# Substitutions in a minibinder against YiaL

The binder, a helical protein of 85 residues, covered a surface of strands and loops on the Bacteroidales protein YiaL, where exposed hydrophobic side chains lay among charged and polar ones. All structures and binding outcomes were computed, and none was measured.

Target sequence: MVLDSIENATRYVGLNPLFEKAFQFIKQLDASNLPDGSFEIEGDSLKGSVVSADLKSRTEARLEIHRRFIDIQIPVAKEEIFGWRSLKTLNDPMGEFDSQNDFQLFDDEPSAYIRVNPGQFIIFFPEDAHAPLIGEGNTRKVILKVSVQ

Starting binder: MSKAVRLLVSFMKSSGFSKDFVEKQEPLQEKAHREGDLDDVMEATRDYVYNEAPKSLVAQYGTPERLIAYFNTLLPHYMRKYANE

Structure prediction before any mutation:
């Protein structure tokens, strides 16, 4: 898991071949001019969405993992809190991994809660279980899905 | 309202399911909780997601299929876990 300011993003471009392109997109991003919905940056390998959502309580948010994509999440309206837990420590799966939809949910409690502010980003790798959209009120964010390979 | 249904309704509201759909589905979820048959709830959710769900709700999950799969993971889990509550 990586939490940092967008201005520091170049530190991490070596972690995936598509991160340089992903961070170039984020630097040029004007979320006020993007409609909610999905978009592609580089075919199926680098894609994203603009999400408007109500924030939820810590007990309503569920830990999820992805295997094929790395999440880069960028709050643009207000802070978002994420629950986090290492995959190796998870004990309470909600069903089996869904390979078609690239997720598994867990009823485990997060081991940490991480505040991410506008101007920051958070990266969740496949080993990072995360519970999104924790807080009060509503928010808007950008999510990038970056192919692991 | 049973505990399973409260949790599922809370998920739908916070995810951006429409108020009208949530109100229509709540009695189906209560029936499913009482009788143990989830088919009507799953069918109604699938129809809503493909035909009525706003782009913002679908965007939160990426695809209609992933949103349906996400809901169909929570539904049986809460119904079994809180069957007597």
């Amino acid at each position: 898991m990586v939490l940092d300011s967008i201005e520091n993003a170049t530190r991490y471009v070596g972690l995936n071949p598509l991160f340089e392109k992903a961070f170039q997109f984020i630097k040029q991003l004007d979320a006020s001019n993007l409609p909610d919905g999905s978009f592609e940056i580089e075919g199926d390998s680098l894609k994203g969405s603009v999400v408007s959502a109500d924030l939820k309580s810590r007990t309503e948010a569920r830990l999820e993992i992805h295997r094929r994509f790395i999440d880069i999440q960028i709050p643009v309206a207000k802070e978002e809190i994420f629950g986090w837990r290492s995959l190796k420590t998870l004990n309470d799966p909600m069903g089996e991994f869904d390979s078609q939809n690239d997720f598994q949910l867990f009823d485990d409690e997060p081991s940490a809660y991480i505040r991410v502010n506008p101007g920051q980003f958070i990266i969740f790798f496949p080993e990072d279980a995360h519970a999104p959209l924790i807080g009060e009120g509503n928010t808007r964010k950008v999510i990038l899905k970056v192919s692991v390979q | 309202m049973s505990k399973a249904v409260r949790l599922l309704v809370s998920f739908m509201k916070s995810s951006g399911f429409s108020k009208d759909f949530v109100e229509k589905q709540e009695p189906l979820q209560e029936k499913a909780h009482r009788e143990g048959d989830l088919d009507d709830v799953m069918e109604a959710t699938r129809d809503y997601v493909y035909n009525e769900a706003p782009k913002s709700l679908v965007a939160q999950y990426g695809t209609p299929e992933r949103l349906i799969a996400y809901f169909n993971t929570l539904l049986p889990h809460y119904m079994r876990k809180y069957a007597n509550e």

The binder's fifth helix lay across target Phe103, Leu105 and Met94, with salt bridges to target Glu64 and Asp107. Its fourth helix met a second patch, formed by target Asp36, Gly37, Val51 and Leu133. Each mutant was made from, and compared with, the best design at that point, called the parent sequence. Substitutions always refer to the binder.

## Lys13Tyr + Ala69Trp + His77Met

The sequence containing Lys13Tyr + Ala69Trp + His77Met was predicted to bind far more loosely and could not be placed reliably on the target. In the parent, Lys13 in the first helix only grazed target Asp54. On the fifth helix, Ala69 rested against target Phe103, and His77 hydrogen-bonded to target Asp107. Crowding by tryptophan or loss of that bond could have been responsible.

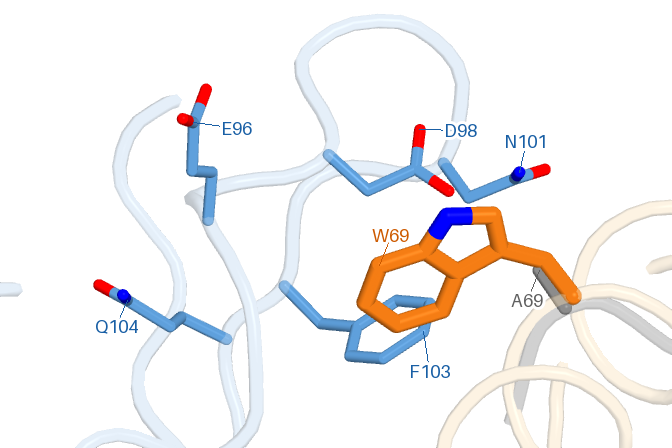
Ala69Trp is overlaid on the parent pose near target Asp98, Asn101 and Phe103, with the old side chain gray, the new one orange and target residues blue. Here and below, any dashes link polar atoms that lie close in one sampled model; the text goes by what most predictions agree on, which may be fewer bonds.

## Arg66Phe + Tyr78Gly

For Arg66Phe + Tyr78Gly, the prediction was much worse binding, with no dependable pose. Both positions lay on the fifth helix. Arg66 had formed a salt bridge with target Glu64 and hydrogen bonds to target His66 and the Asn101 backbone, while Tyr78 had hydrogen-bonded to target Arg62. Neither new side chain could supply such bonds, and glycine may also have weakened the helix.

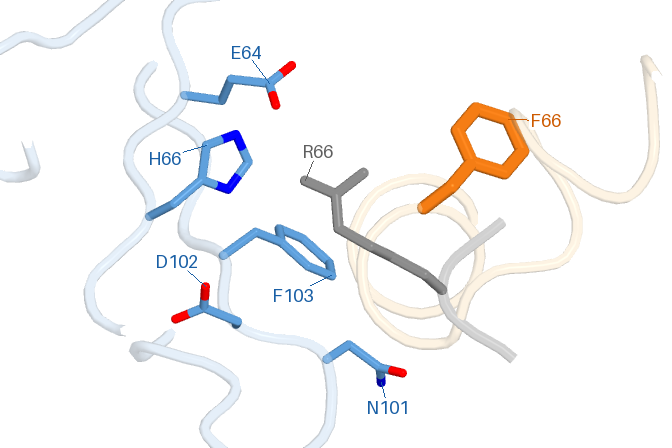
Arg66Phe is overlaid on the parent pose beside target Glu64, His66, Asn101 and Phe103.

## Gly62Thr

Gly62Thr appeared to leave predicted affinity about where it was. The backbone of Gly62, in the loop before the fifth helix, had hydrogen-bonded to target Ser38, whereas threonine only brushed that residue. The bond therefore seemed to contribute little, and the parent was retained.

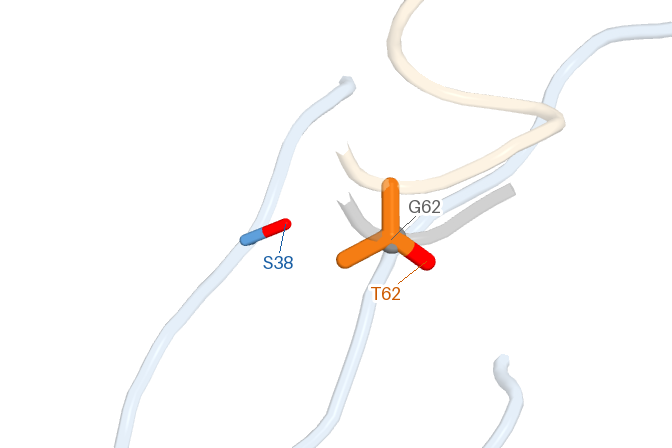
Gly62Thr is shown beside target Ser38.

## Lys81Phe

In predicted binding, Lys81Phe made the binder far inferior to the parent sequence, and no convincing complex emerged. Lys81, late in the fifth helix, had formed a salt bridge with target Asp107. Phenylalanine offered that carboxylate neither charge nor a hydrogen bond, suggesting that the ion pair helped to anchor the helix.

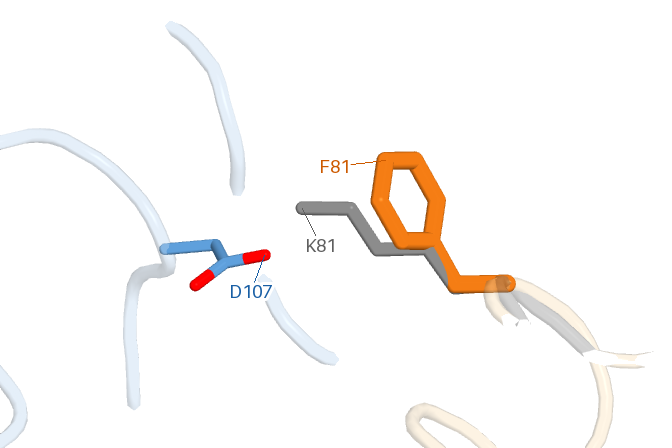
Lys81Phe is overlaid on the parent pose next to target Asp107.

## Ala59Asp + Lys81Met

The modelled grip of the Ala59Asp + Lys81Met mutant loosened greatly. Ala59, on the fourth helix, had lain against target Gly37, but aspartate made no lasting contact. The binder adopted a different pose, with Met81 meeting target Ser38 and Ser49 instead of Asp107. Loss of the salt bridge was again a plausible cause, although a new negative charge near target Asp36 may have contributed.

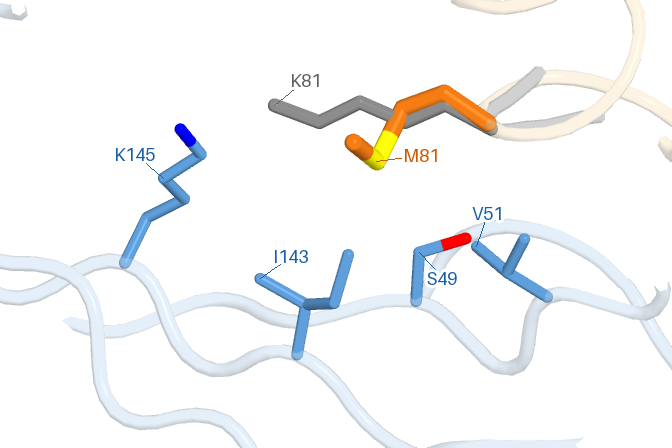
Lys81Met is shown near target Ser49, Val51 and Lys145, with the old binder overlaid on the new pose.

## Gln60Lys

The Gln60Lys mutant had lower computed affinity than the parent sequence. Gln60, on the fourth helix, had sat against target Val51 and Leu133; lysine kept Val51 but exchanged Leu133 for Ala53. A longer, charged side chain may have suited this largely nonpolar patch less well.

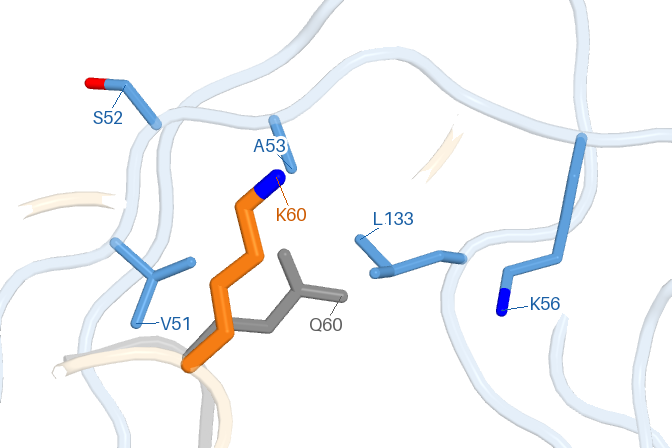
Gln60Lys is shown among target Val51, Ala53, Lys56 and Leu133.

## Ala69Pro

The sequence containing Ala69Pro was predicted to bind far more loosely. Proline still touched target Phe103, but binder Arg66 lost its hydrogen bond to target His66. Because proline lacks the backbone NH that a helix uses for hydrogen bonding, it probably distorted the fifth helix where it met the target.

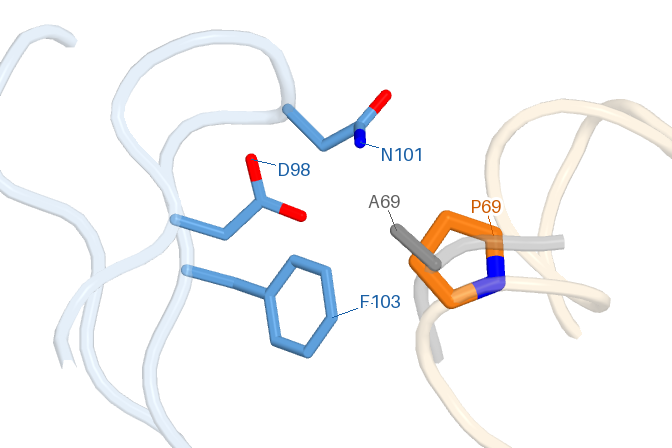
Ala69Pro is shown near target Asp98, Asn101 and Phe103.

## Gly62Ser + Arg66Gln

For Gly62Ser + Arg66Gln, the prediction was worse binding. Serine preserved the backbone hydrogen bond to target Ser38. Glutamine kept its hold on target Asn101 but gave up the packing against target Phe103 and the bonds to target Glu64 and His66. Since position 62 had tolerated threonine, the reduced contact at position 66 was the likelier cause.

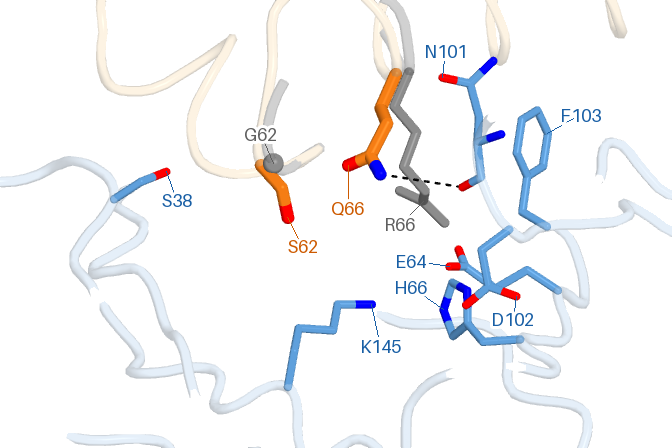
Arg66Gln and Gly62Ser are shown with target Ser38, Glu64, His66, Asn101 and Phe103.

## Tyr70Lys + Leu74His

Tyr70Lys + Leu74His seemed to leave predicted affinity unchanged and was not kept. On the fifth helix, Lys70 maintained tyrosine's contacts with target Phe103 and Leu105 and added a salt bridge to target Glu64. His74 retained leucine's contact with target Met94 but not with Leu105, and binder Arg66 lost its bond to target His66. Gains and losses may have cancelled.

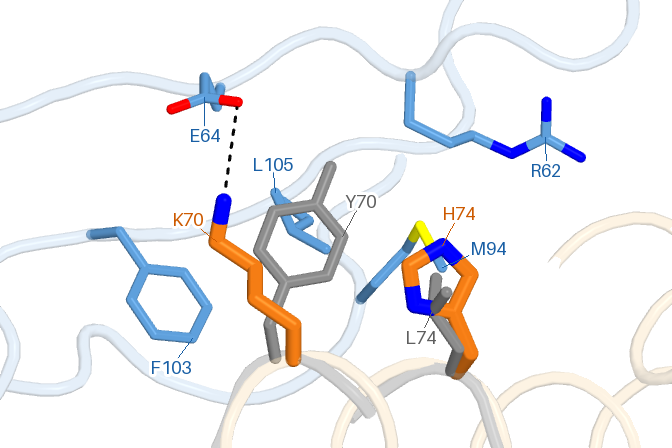
Tyr70Lys and Leu74His are shown with target Glu64, Met94, Phe103 and Leu105.

## Met42Lys + Arg66Tyr

In predicted binding, Met42Lys + Arg66Tyr made the binder superior to the parent sequence, and both substitutions were carried forward. Position 42, on the third helix, had no stable target contact before or after. Tyr66 gave up arginine's polar bonds but lay against target Phe103, while binder Gln60 gained contact with target Ala53. Aromatic packing and removal of a positive charge near target Lys145 may have helped, although an indirect effect of Lys42 could not be excluded. The earlier Arg66Phe + Tyr78Gly result thus more likely reflected the glycine, or the lack of a hydroxyl at position 66.

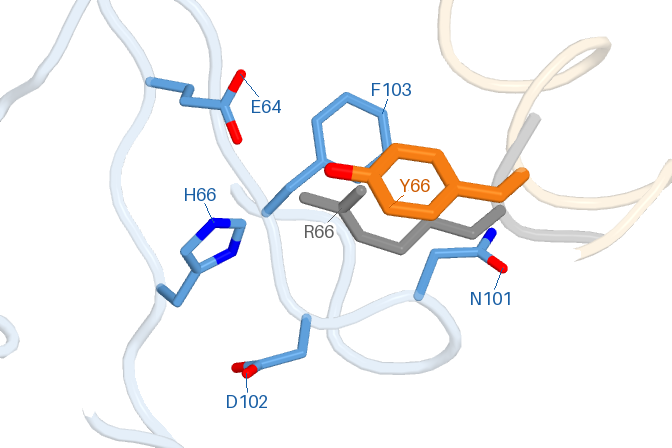
Arg66Tyr is shown beside target Glu64, His66, Asn101 and Phe103.

## Ala69Phe + Leu74Tyr + His77Met

The modelled grip of the Ala69Phe + Leu74Tyr + His77Met mutant loosened sharply, leaving no reliable pose. Larger rings replaced Ala69, against target Phe103, and Leu74, against target Met94, while methionine could not reproduce histidine's hydrogen bond to target Asp107. Overfilling of the interface was plausible, but the individual effects could not be separated.

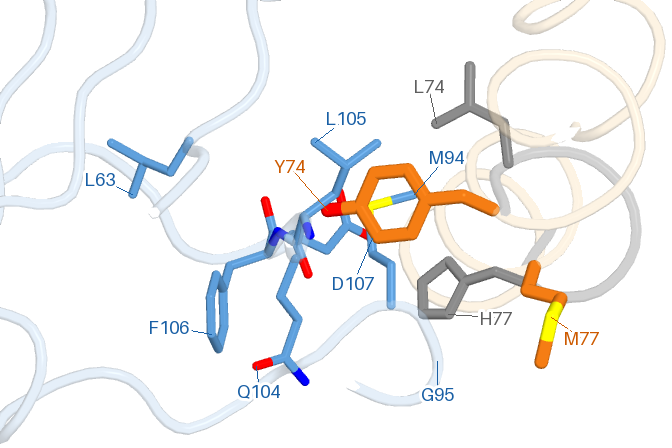
Leu74Tyr and His77Met are overlaid on the parent pose near target Met94, Leu105 and Asp107.

## Ser56Leu + Gln60Tyr

The Ser56Leu + Gln60Tyr mutant had lower computed affinity than the parent sequence. Position 56, on the fourth helix, stayed marginal, brushing target Asp36 rather than Ser52. Tyr60 touched target Val51, Ala53 and Leu133, just as glutamine had. The contacts did not explain the decline.

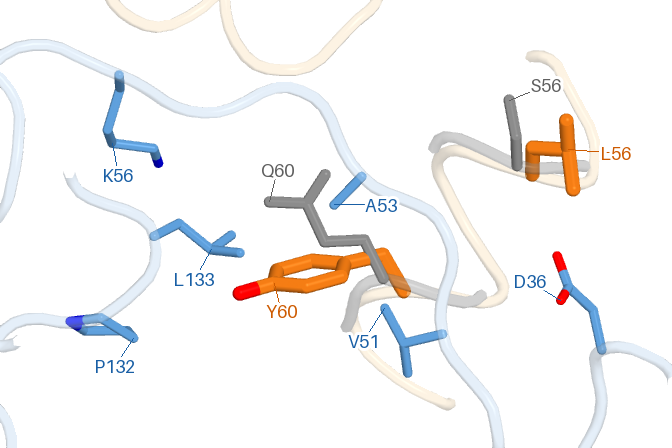
Gln60Tyr and Ser56Leu are shown with target Asp36, Val51, Ala53 and Leu133.

## His77Tyr

The sequence containing His77Tyr was predicted to bind more tightly and became the parent. Tyrosine preserved histidine's packing against target Met94 and Asp107 and its hydrogen bond to Asp107, and added a hydrogen bond to target Asp92. A longer aromatic side chain with a polar tip appeared to suit this site, where a methionine lay among acidic residues.

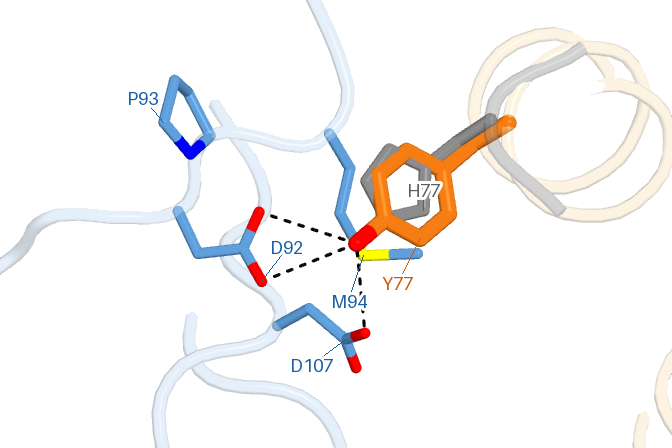
His77Tyr is shown with target Asp92, Pro93, Met94 and Asp107.

## Gln25Met

For Gln25Met, the prediction was essentially no change in binding. Neither residue at this second-helix position engaged the target consistently, and binder Tyr66 lost a contact with target Asn101 at no evident cost. The parent was retained.

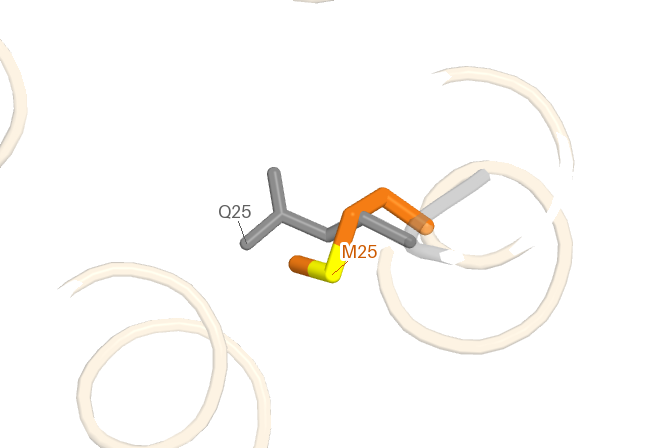
Gln25Met is shown with no target residue close enough to be drawn.

## Gln60Arg + Glu65Ile + Tyr66Arg

Gln60Arg + Glu65Ile + Tyr66Arg appeared to lower predicted affinity. The pose shifted, and Arg60 left target Val51 and Ala53, making a backbone hydrogen bond to target Lys56. Ile65, on the fifth helix, lost glutamate's faint contact with target Asn101. Arg66 regained the salt bridge to target Glu64, but no longer lay on target Phe103 and approached the like charge of target Lys56. Binder Leu74 also left target Met94, so the restored ion pair presumably did not offset the lost packing.

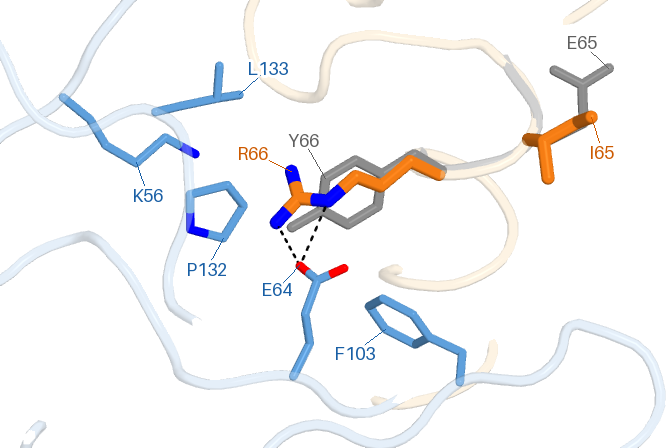
Tyr66Arg and Glu65Ile are shown near target Lys56, Glu64 and Phe103, with the old binder overlaid on the new pose.

## Gln25Met + Ala59Leu + Glu65Asp

In predicted binding, Gln25Met + Ala59Leu + Glu65Asp made the binder superior to the parent sequence, and all three were carried forward. Ala59 had only skimmed the target in this parent, whereas leucine settled against target Asp36, Gly37 and Val51. Binder Tyr70 also regained contact with target Phe103. Met25 remained off the interface and had been neutral alone, and Asp65, like glutamate, only grazed target Asn101. Leucine filling the space over the glycine was the most plausible explanation, though it was not tested separately.

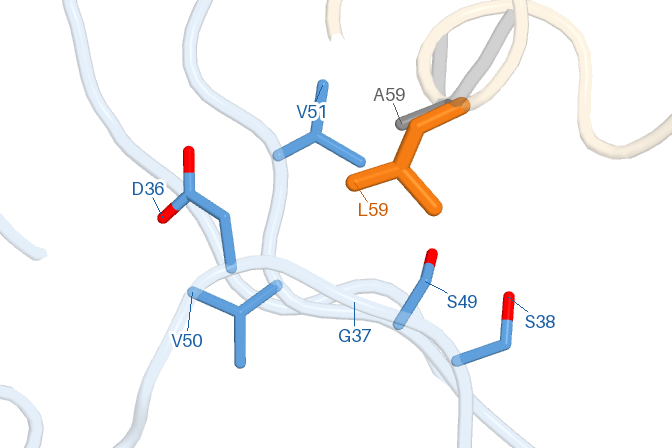
Ala59Leu is shown against target Asp36, Gly37 and Val51.

## Ser14Tyr

The modelled grip of the Ser14Tyr mutant neither tightened nor loosened, and the substitution was not kept. Serine, on the first helix, had made only glancing contacts. Tyrosine lay against target Lys56 and Glu60 and hydrogen-bonded to the Glu60 backbone. Contacts with these flexible, charged residues at the rim apparently added little.

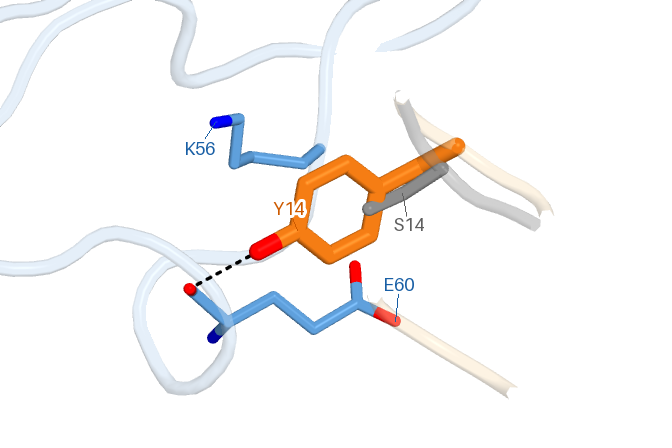
Ser14Tyr is shown beside target Lys56 and Glu60.

## Ala69Trp

The Ala69Trp mutant had far lower computed affinity than the parent sequence and no trustworthy pose. Alanine had fitted against target Phe103, where an indole ring probably had no room. This substitution alone was therefore damaging, and may have accounted for much of the loss in the first mutant.

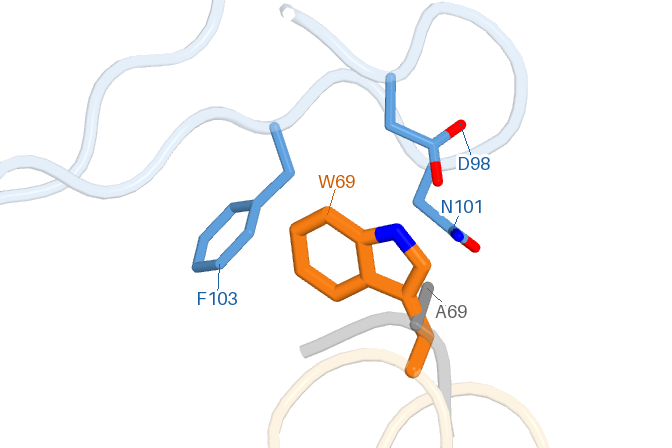
Ala69Trp is shown near target Asp98, Asn101 and Phe103.

## Asp65Asn + Ala69Leu + Tyr70Phe

The sequence containing Asp65Asn + Ala69Leu + Tyr70Phe was predicted to bind far more loosely. Asn65 lost the slight contact with target Asn101, while Leu69 touched both Asn101 and Phe103 of the target. Phe70 kept target Leu105 but exchanged Phe103 for Arg62. The pose shifted, separating binder Leu59 from target Asp36 and Gly37, and binder Ser10 from target Glu60. Extra bulk at position 69 may have displaced the binder, although it was not the only change.

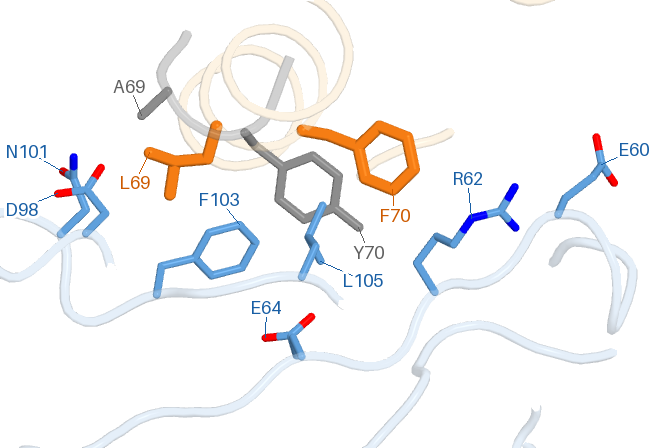
Tyr70Phe and Ala69Leu are shown with target Arg62, Asn101, Phe103 and Leu105.

## The final design and the preferences of the target

The best design carried Gln25Met + Met42Lys + Ala59Leu + Glu65Asp + Arg66Tyr + His77Tyr. It was predicted to bind far better than the starting binder, with a confidently modelled interface.

Final binder: MSKAVRLLVSFMKSSGFSKDFVEKMEPLQEKAHREGDLDDVKEATRDYVYNEAPKSLVLQYGTPDYLIAYFNTLLPYYMRKYANE

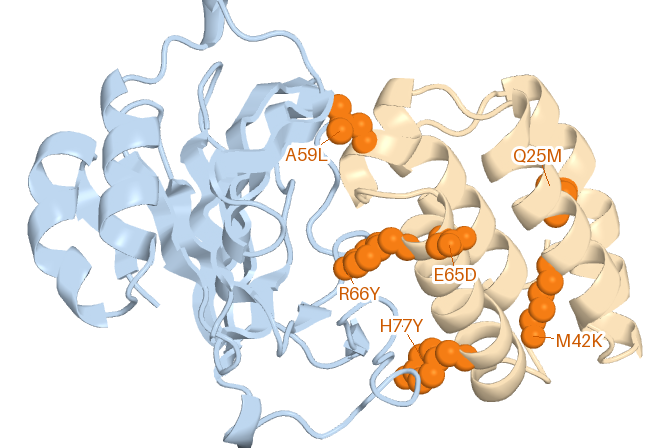
The final complex is shown with the target pale blue, the binder pale orange and the side chains that differ from the start as orange spheres.

The predictions favored a fifth helix fitted closely over target Phe103, Leu105 and Met94. This meant tyrosine at binder position 66, which in the final model lay on Phe103 and hydrogen-bonded to target Glu64, and a small alanine at 69. Tyr70, Thr73 and Leu74 covered the rest of this strip, although lysine at 70 and histidine at 74 were tolerated together. Farther along, the models favored tyrosine at 77 and lysine at 81 facing target Asp107, with Tyr78 hydrogen-bonding to target Arg62. On the fourth helix, they favored leucine at 59 over target Gly37 and Val51, and glutamine at 60 against target Val51, Ala53 and Leu133.

The predictions argued against bulky residues or proline at position 69 and against hydrophobic replacements for Lys81. Mutants with lysine, arginine or tyrosine at 60 also fared worse, as did those with methionine at 77, aspartate at 59 or glycine at 78, although most of these changes were seen only in combination. Single substitutions at binder positions 14, 25 and 62 made little difference to predicted binding.